# Mutating a nanobody against a DUF2795 protein

The target is a DUF2795 domain-containing protein from the Terrabacteria group.

Target sequence: MIMKQMWDKETQTHLREHMRWPATGKAILEACNLMAHVPEADRTRAKQKLNPTKTYRSVDDAMADLNR

Starting nanobody, numbered sequentially along the chain: QVQLQESGGGLVQAGGSLRLSCAASGRTSRIVAMGWFRQAPGKEREFVAAISLLGSGTKYVDSVKGRFTISRDNSKNTVYLEMNSLKPEDTAVYYCGAMRRYYGGLTNPEDYDYWGQGTQVTVSS

Computed backbone of the complex, before any changes:
């Protein structure tokens, strides 16, 4: 079974454009809660997969953890 | 390149109401959030309320929940703070801040890039 890749391209673009990087997992999760375009299911999966105290250098760095 | 102008402050009796406005001008298309902070004499600037402009998220300090409401107009150039059931402890200079890129949960003044000059709110007993 192949799980859906997170995040979709629209969400990736919004995170790259509207977030300050580098960012902790906590900061990423909080920002996703503030953006209307991020689906609820994606917020739930990110909360389960990201490490809130880890510092991520970029969207791509965070996606590596999300999709392991 | 963003200017913020607060208005709506003044002197009011305890239990009264005020509505603060913060008008943003300049290159406002890059602003992701706006917030209200306040500073009483001899104290540090403290978070009051903030609103995300790219969504519907709001945040409030606990001491104002149920009494204060932050909102925005449809243009996203002006935010408001409706202050009800005012107390002498609410006396402070209220500052509007604007954030260019999200970091954290909107409550840290160091994450805000632009500031207004402030508007005085005085609540008499």
């Amino acid at each position: 079974m192949i799980m859906k890749q997170m995040w979709d391209k629209e969400t990736q673009t919004h995170l790259r454009e509207h977030m300050r990087w580098p960012a902790t997992g906590k900061a990423i999760l909080e920002a996703c809660n503030l953006m209307a375009h991020v689906p609820e299911a994606d917020r739930t999966r990110a909360k389960q997969k990201l490490n809130p105290t880890k510092t991520y250098r970029s969207v791509d760095d965070a996606m590596a953890d999300l999709n392991r | 390149q963003v200017q913020l102008q607060e208005s709506g402050g003044g002197l009011v009796q305890a239990g009264g109401s005020l509505r603060l406005s913060c008008a943003a001008s300049g290159r406002t298309s890059r602003i992701v959030a706006m917030g209200w902070f306040r500073q009483a004499p001899g104290k540090e600037r403290e978070f009051v309320a903030a609103i995300s402009l790219l969504g519907s998220g709001t945040k409030y300090v606990d001491s104002v929940k149920g009494r204060f409401t932050i909102s925005r107009d449809n243009s996203k150039n002006t935010v408001y703070l409706e202050m009800n059931s005012l107390k002498p402890e609410d006396t402070a200079v209220y500052y509007c801040g604007a954030m260019r890129r999200y970091y954290g949960g909107l409550t840290n003044p160091e994450d805000y890039d632009y500031w207004g000059q402030g508007t005085q709110v005085t609540v008499s007993s």

All structures and binding effects described here are computed predictions, not measurements.

## 1. G55N + Y103L + G104S

Predicted affinity is much lower than for the starting design, our initial baseline. In that design, Y103 in the binder's CDR3 loop rests against target R20 and A23, while G104 and CDR2's G55 only graze the target. The mutant has no reliable pose, so the cause is unclear.

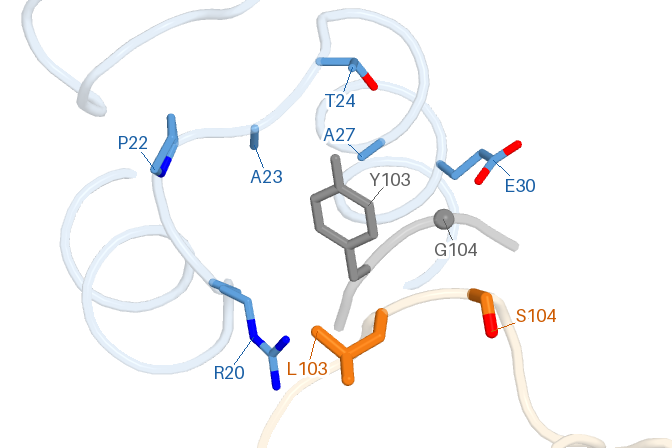
Y103L + G104S near target R20, A23 and E30, with old side chains gray, new ones orange and target residues blue. Each close-up shows one of several predicted models, with close polar atoms joined by dashes; the text follows the consensus of the predictions, so the two can differ.

## 2. L54F + R101G

This mutant underperforms in silico. Binder L54, in CDR2, lies against target H18, and binder R101, in CDR3, covers target H18, M19 and R20. Glycine removes that side chain and loosens the backbone, a plausible cost, though no dependable pose confirms it.

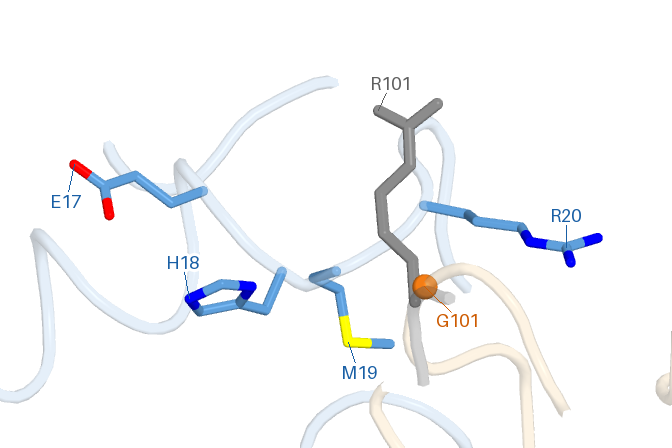
R101G beside target H18, M19 and R20.

## 3. R101L + G104S

Predicted affinity is higher, and this becomes the baseline. Binder L101 covers target H18, M19 and R20 as arginine did, while S104 merely brushes target E30. Leucine may help by keeping the packing without a positive charge beside target R20, though it is not tested alone. The gain comes despite losing binder D111's salt bridge to R20 and binder Y103's contact with target A23.

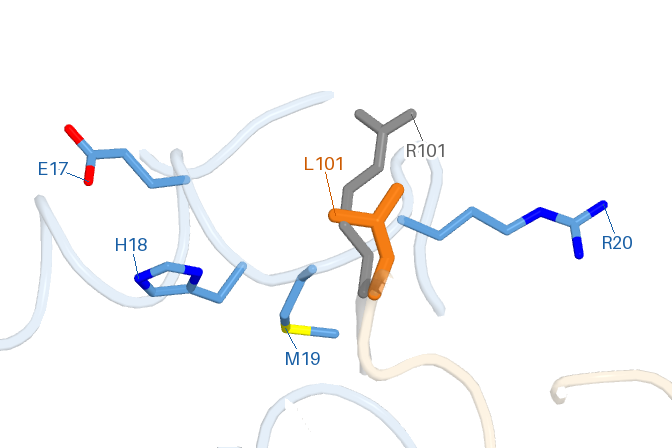
R101L beside target H18, M19 and R20.

## 4. Y102E + G105Y

The mutant falls far below the baseline in silico and cannot be placed with confidence. Binder Y102 makes backbone hydrogen bonds with target H18 and R20 and nestles against H18, M19, A31, L34 and M35. Glutamate would bring charge into this largely nonpolar patch, and tyrosine could disturb binder G105's backbone hydrogen bond to target E30.

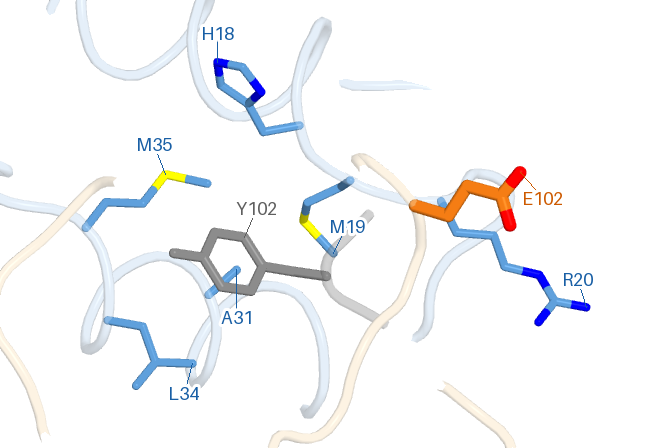
Y102E laid onto the earlier pose, among target H18, A31, L34 and M35.

## 5. Y102Q + Y103Q

Predicted affinity drops sharply, and no trustworthy pose emerges. The binder loses both the ring in the nonpolar patch and the ring against target R20. Glutamine is neutral, so avoiding charge here appears insufficient.

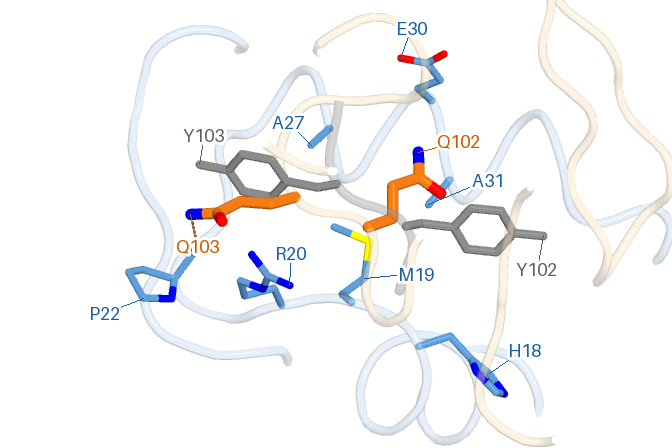
Y102Q + Y103Q near target H18, R20 and A31.

## 6. G55I + Y102F + Y103S

This mutant outperforms the baseline in silico and replaces it. Where glycine hardly reached the target, binder I55 sits against target L34, M35 and A36. Binder F102 keeps the backbone hydrogen bonds and the packing against target H18, L34 and M35, and the smaller S103 still meets target R20.

Added hydrophobic contact is a likely benefit, but the mutations share the credit. There are apparent costs too: binder L54 loses a backbone hydrogen bond with target A36, and binder R100 approaches the like-charged R20.

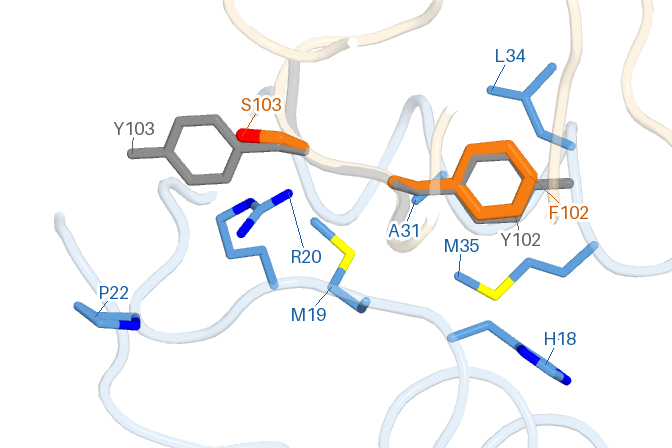
Y102F + Y103S near target H18, R20, L34 and M35.

## 7. S52D + L101M + D113P

Predicted affinity is far lower, with no credible pose. Binder S52, in CDR2, touches target L34 and hydrogen-bonds to its backbone, where aspartate may fit poorly. Proline cannot keep binder D113's salt bridge with target R20. These changes obscure the effect of the milder L101M.

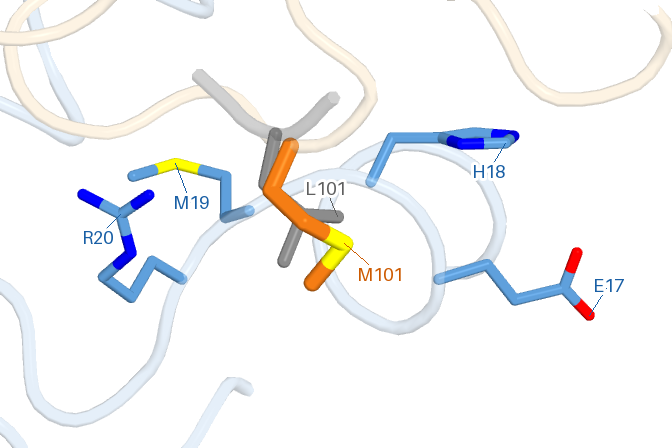
L101M beside target H18, M19 and R20.

## 8. L54F + L101A

In silico, this pair underperforms heavily and leaves the pose uncertain. Alanine probably covers less of target H18, M19 and R20 than leucine does. Phenylalanine may also be too bulky where binder L54 meets target H18 and M35.

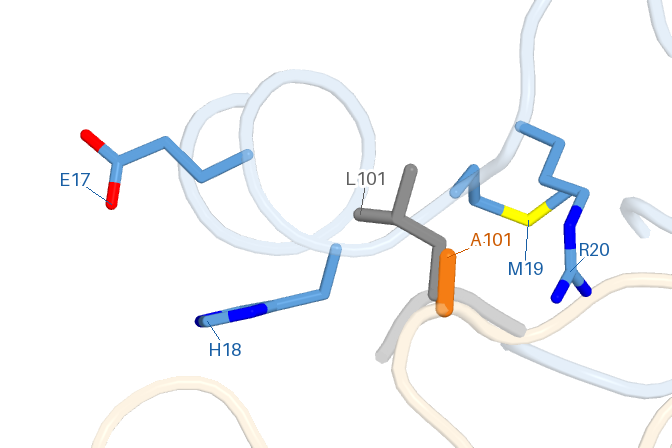
L101A beside target H18, M19 and R20.

## 9. I55L + L101Q + F102Q

Predicted affinity falls steeply, and the complex is not reliably modelled. Polar glutamines replace the binder's hydrophobic pair around target H18, which plausibly matters more than reshaping binder I55 against target L34, M35 and A36.

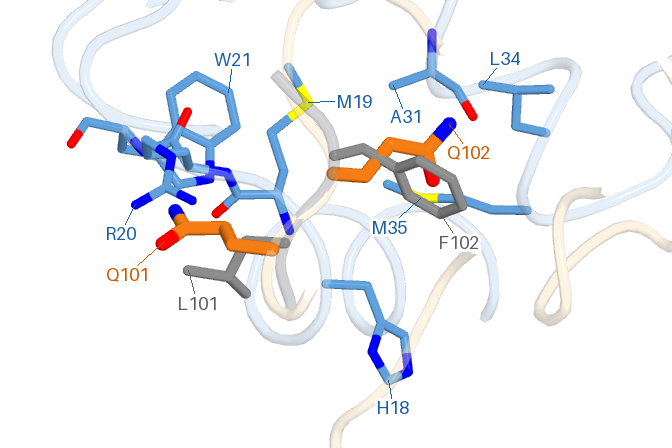
L101Q + F102Q laid onto the earlier pose, near target H18, R20 and L34.

## 10. S52N + S103A + D113Y

The mutant underperforms by a wide margin in silico. It enlarges the binder serine bonded to target L34, trims the one against target R20, and removes the charge that pairs with R20. Without a convincing pose, these effects cannot be ranked.

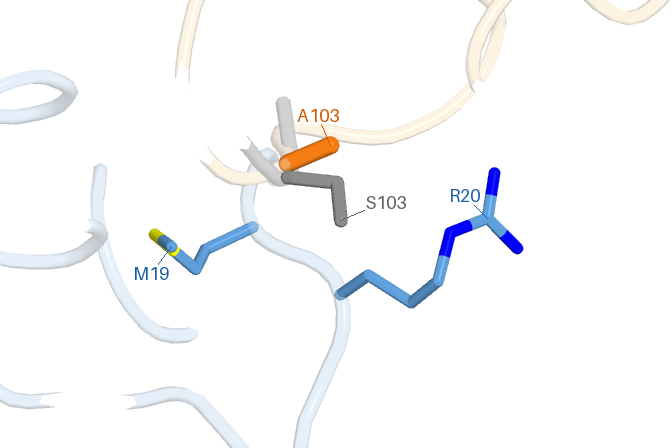
S103A laid onto the earlier pose, beside target M19 and R20.

## 11. G57R + S104G

Predicted affinity rises, and both mutations enter the baseline. CDR2's G57 had no consistent contact, whereas R57 lies against target L34, presumably through its long aliphatic stem. The restored binder G104 lightly touches target M19, A27, E30, A31 and L34, and binder S103 trades packing for a hydrogen bond to target R20. Extra cover on L34, a closer-fitting CDR3, or both could explain the gain.

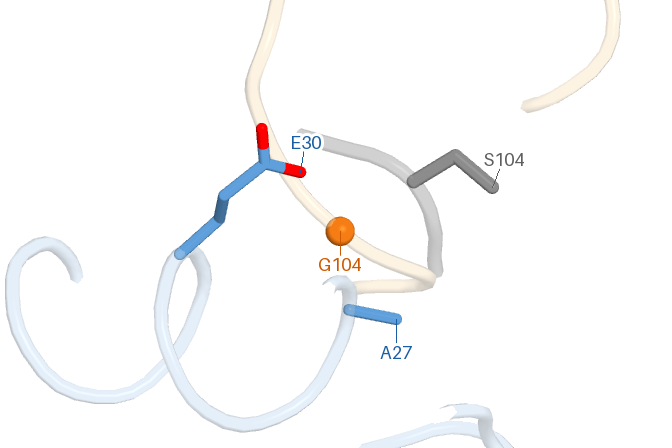
S104G near target A27 and E30.

## 12. L54F + I55D

Here predicted affinity is much lower. Binder F54 keeps target H18 and reaches H14 but leaves M35. Binder D55 hydrogen-bonds to the backbone of target M35 and A36, yet gives up isoleucine's contacts with L34 and H37. Binder S52 also stops packing against L34, and binder R57 nears the like-charged target R43. The new hydrogen bonds seem poor compensation for the lost hydrophobic fit.

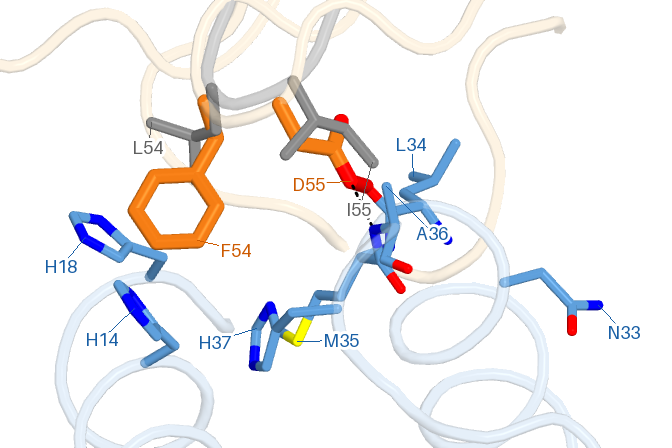
L54F + I55D near target H14, H18 and L34 through H37.

## 13. S103D + L106F

This mutant does far worse in silico and yields no dependable pose. Aspartate could in principle pair with target R20, but it replaces a binder serine already hydrogen-bonded there. Phenylalanine may crowd the spot where CDR3's L106 meets target L34. Either could be responsible.

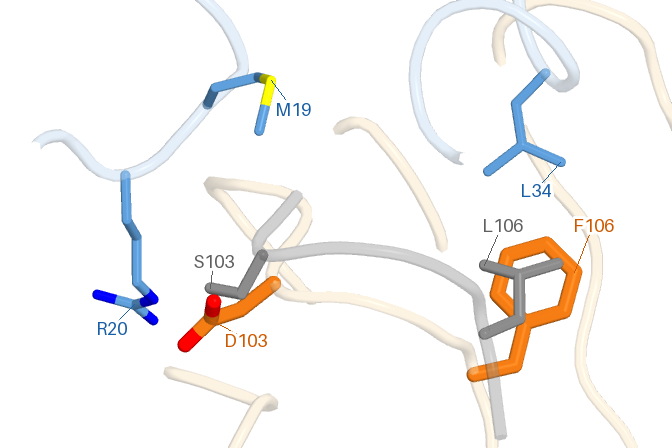
S103D + L106F near target R20 and L34.

## 14. S52D + I55G + R57S

A large fall in predicted affinity follows. Binder D52 loses serine's hydrogen bond and only skims target L34, while G55 makes no lasting contact. Binder S57 bonds to the L34 backbone in place of arginine's packing. Binder L54 and F102 both lose target M35, and F102 also loses target A31, suggesting that CDR2 helps seat the wider interface.

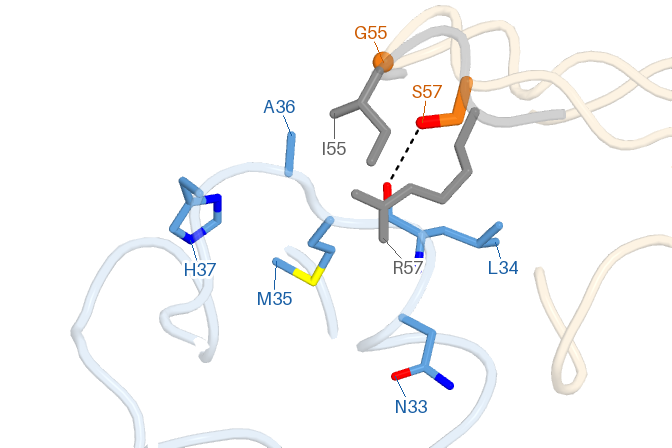
I55G + R57S beside target N33 through H37.

## 15. V32L + R57Q

The pair badly underperforms in silico, with an uncertain pose. Binder V32, in CDR1, touches target H18 and may lack room to grow, while glutamine may cover target L34 less well than arginine. The contacts do not explain so large a loss from such modest changes.

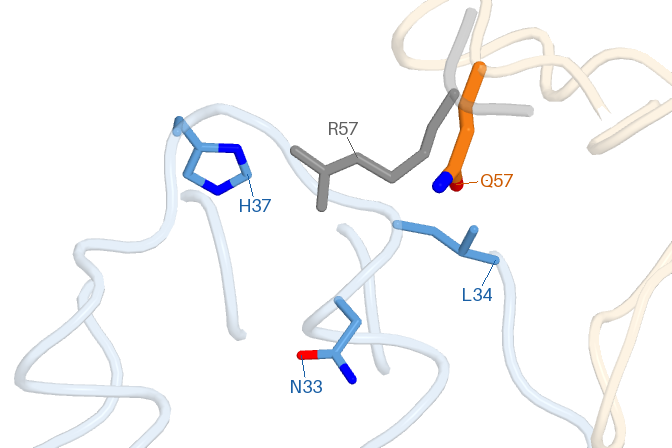
R57Q near target N33, L34 and H37.

## 16. G104K + G105R

Predicted affinity is far below the baseline. Binder K104 forms a salt bridge with target E30, but R105 loses glycine's backbone hydrogen bond to it, and the pose shifts. Binder R100 gains a backbone hydrogen bond to target H18, while binder S52 lets go of target L34 and binder L54 leaves H18. The glycines probably permit a close approach that long side chains prevent.

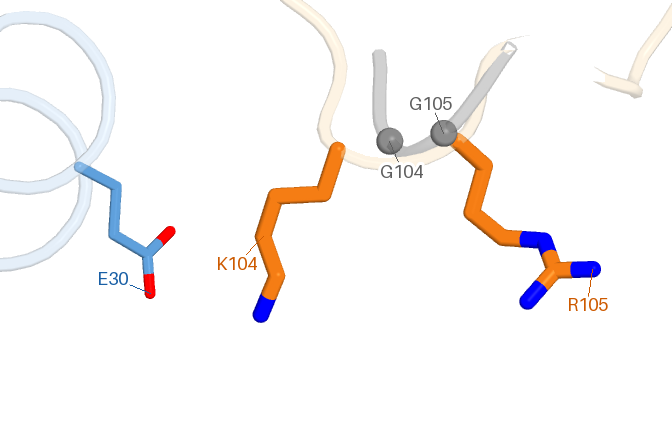
G104K + G105R near target E30, with the old binder laid onto the new pose.

## 17. S52N + L101H + F102Y

The mutant trails far behind in silico and has no secure pose. Tyrosine served at binder position 102 in earlier baselines, so suspicion falls more on asparagine beside target L34 or the polar histidine against target H18, M19 and R20.

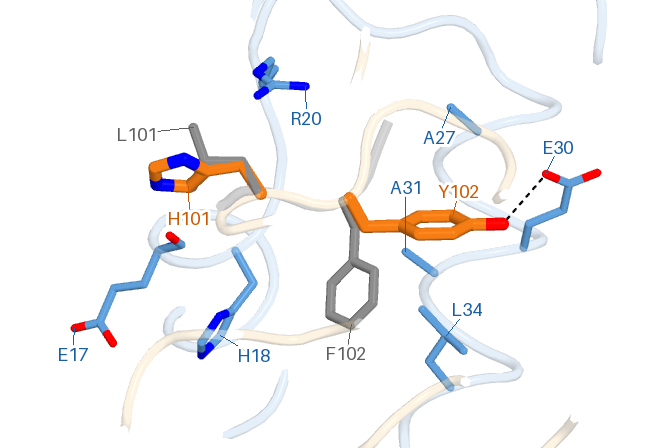
L101H + F102Y near target H18, R20 and L34.

## 18. S52E + F102Y + G104R

Predicted affinity is again much lower, without a reliable pose. Glutamate replaces the binder's small hydrogen-bond partner for target L34, and arginine adds bulk where binder G104 skirts target E30 and A31. Both look more disruptive than tyrosine's extra hydroxyl.

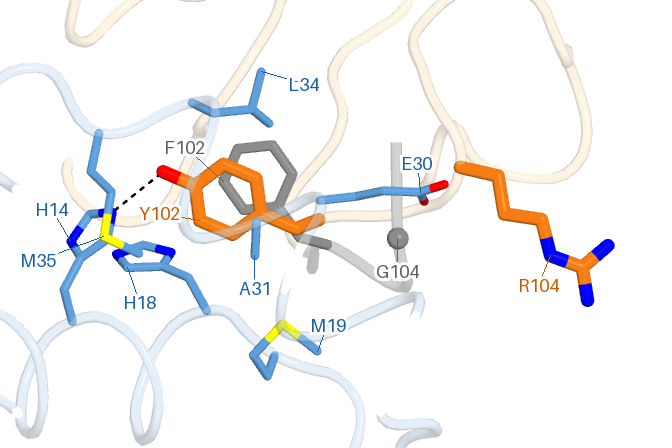
F102Y + G104R near target H18, E30, L34 and M35.

## What this target wants

The best design is mutant 11, which carries G55I + G57R + R101L + Y102F + Y103S. It has a confidently modelled interface and far higher predicted affinity than the start.

Final sequence: QVQLQESGGGLVQAGGSLRLSCAASGRTSRIVAMGWFRQAPGKEREFVAAISLLISRTKYVDSVKGRFTISRDNSKNTVYLEMNSLKPEDTAVYYCGAMRLFSGGLTNPEDYDYWGQGTQVTVSS

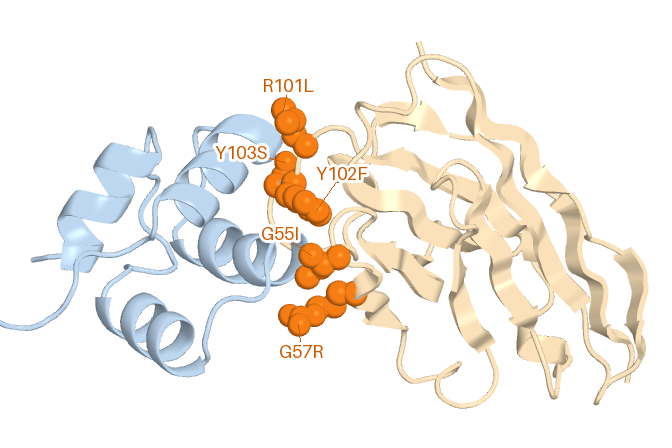
The final complex, with the target pale blue, the binder pale orange and side chains that differ from the start as orange spheres.

Because mutations always come in groups, preferences at single positions are inferences. The predictions favor hydrophobic cover over target H18, L34 and M35. At its center is an aromatic residue at binder 102, phenylalanine or tyrosine, whose backbone bonds to target H18 and R20. Around it sit binder V32, L54, L101 and L106, with I55 and R57 extending the cover around target L34.

They also favor small residues where the fit appears close: binder S52 bonding to the target L34 backbone, and G104 and G105 beside target E30, though serine is tolerated at 104. Target R20 is met by a hydrogen bond from binder S103 and a salt bridge from binder D113.

The predictions argue against glutamate or glutamine at binder 102, very small residues at 101, phenylalanine at 54, aspartate at 55, larger residues at 52 and bulk at 104 or 105. In these models, a new salt bridge or hydrogen bond does not make up for disrupted packing.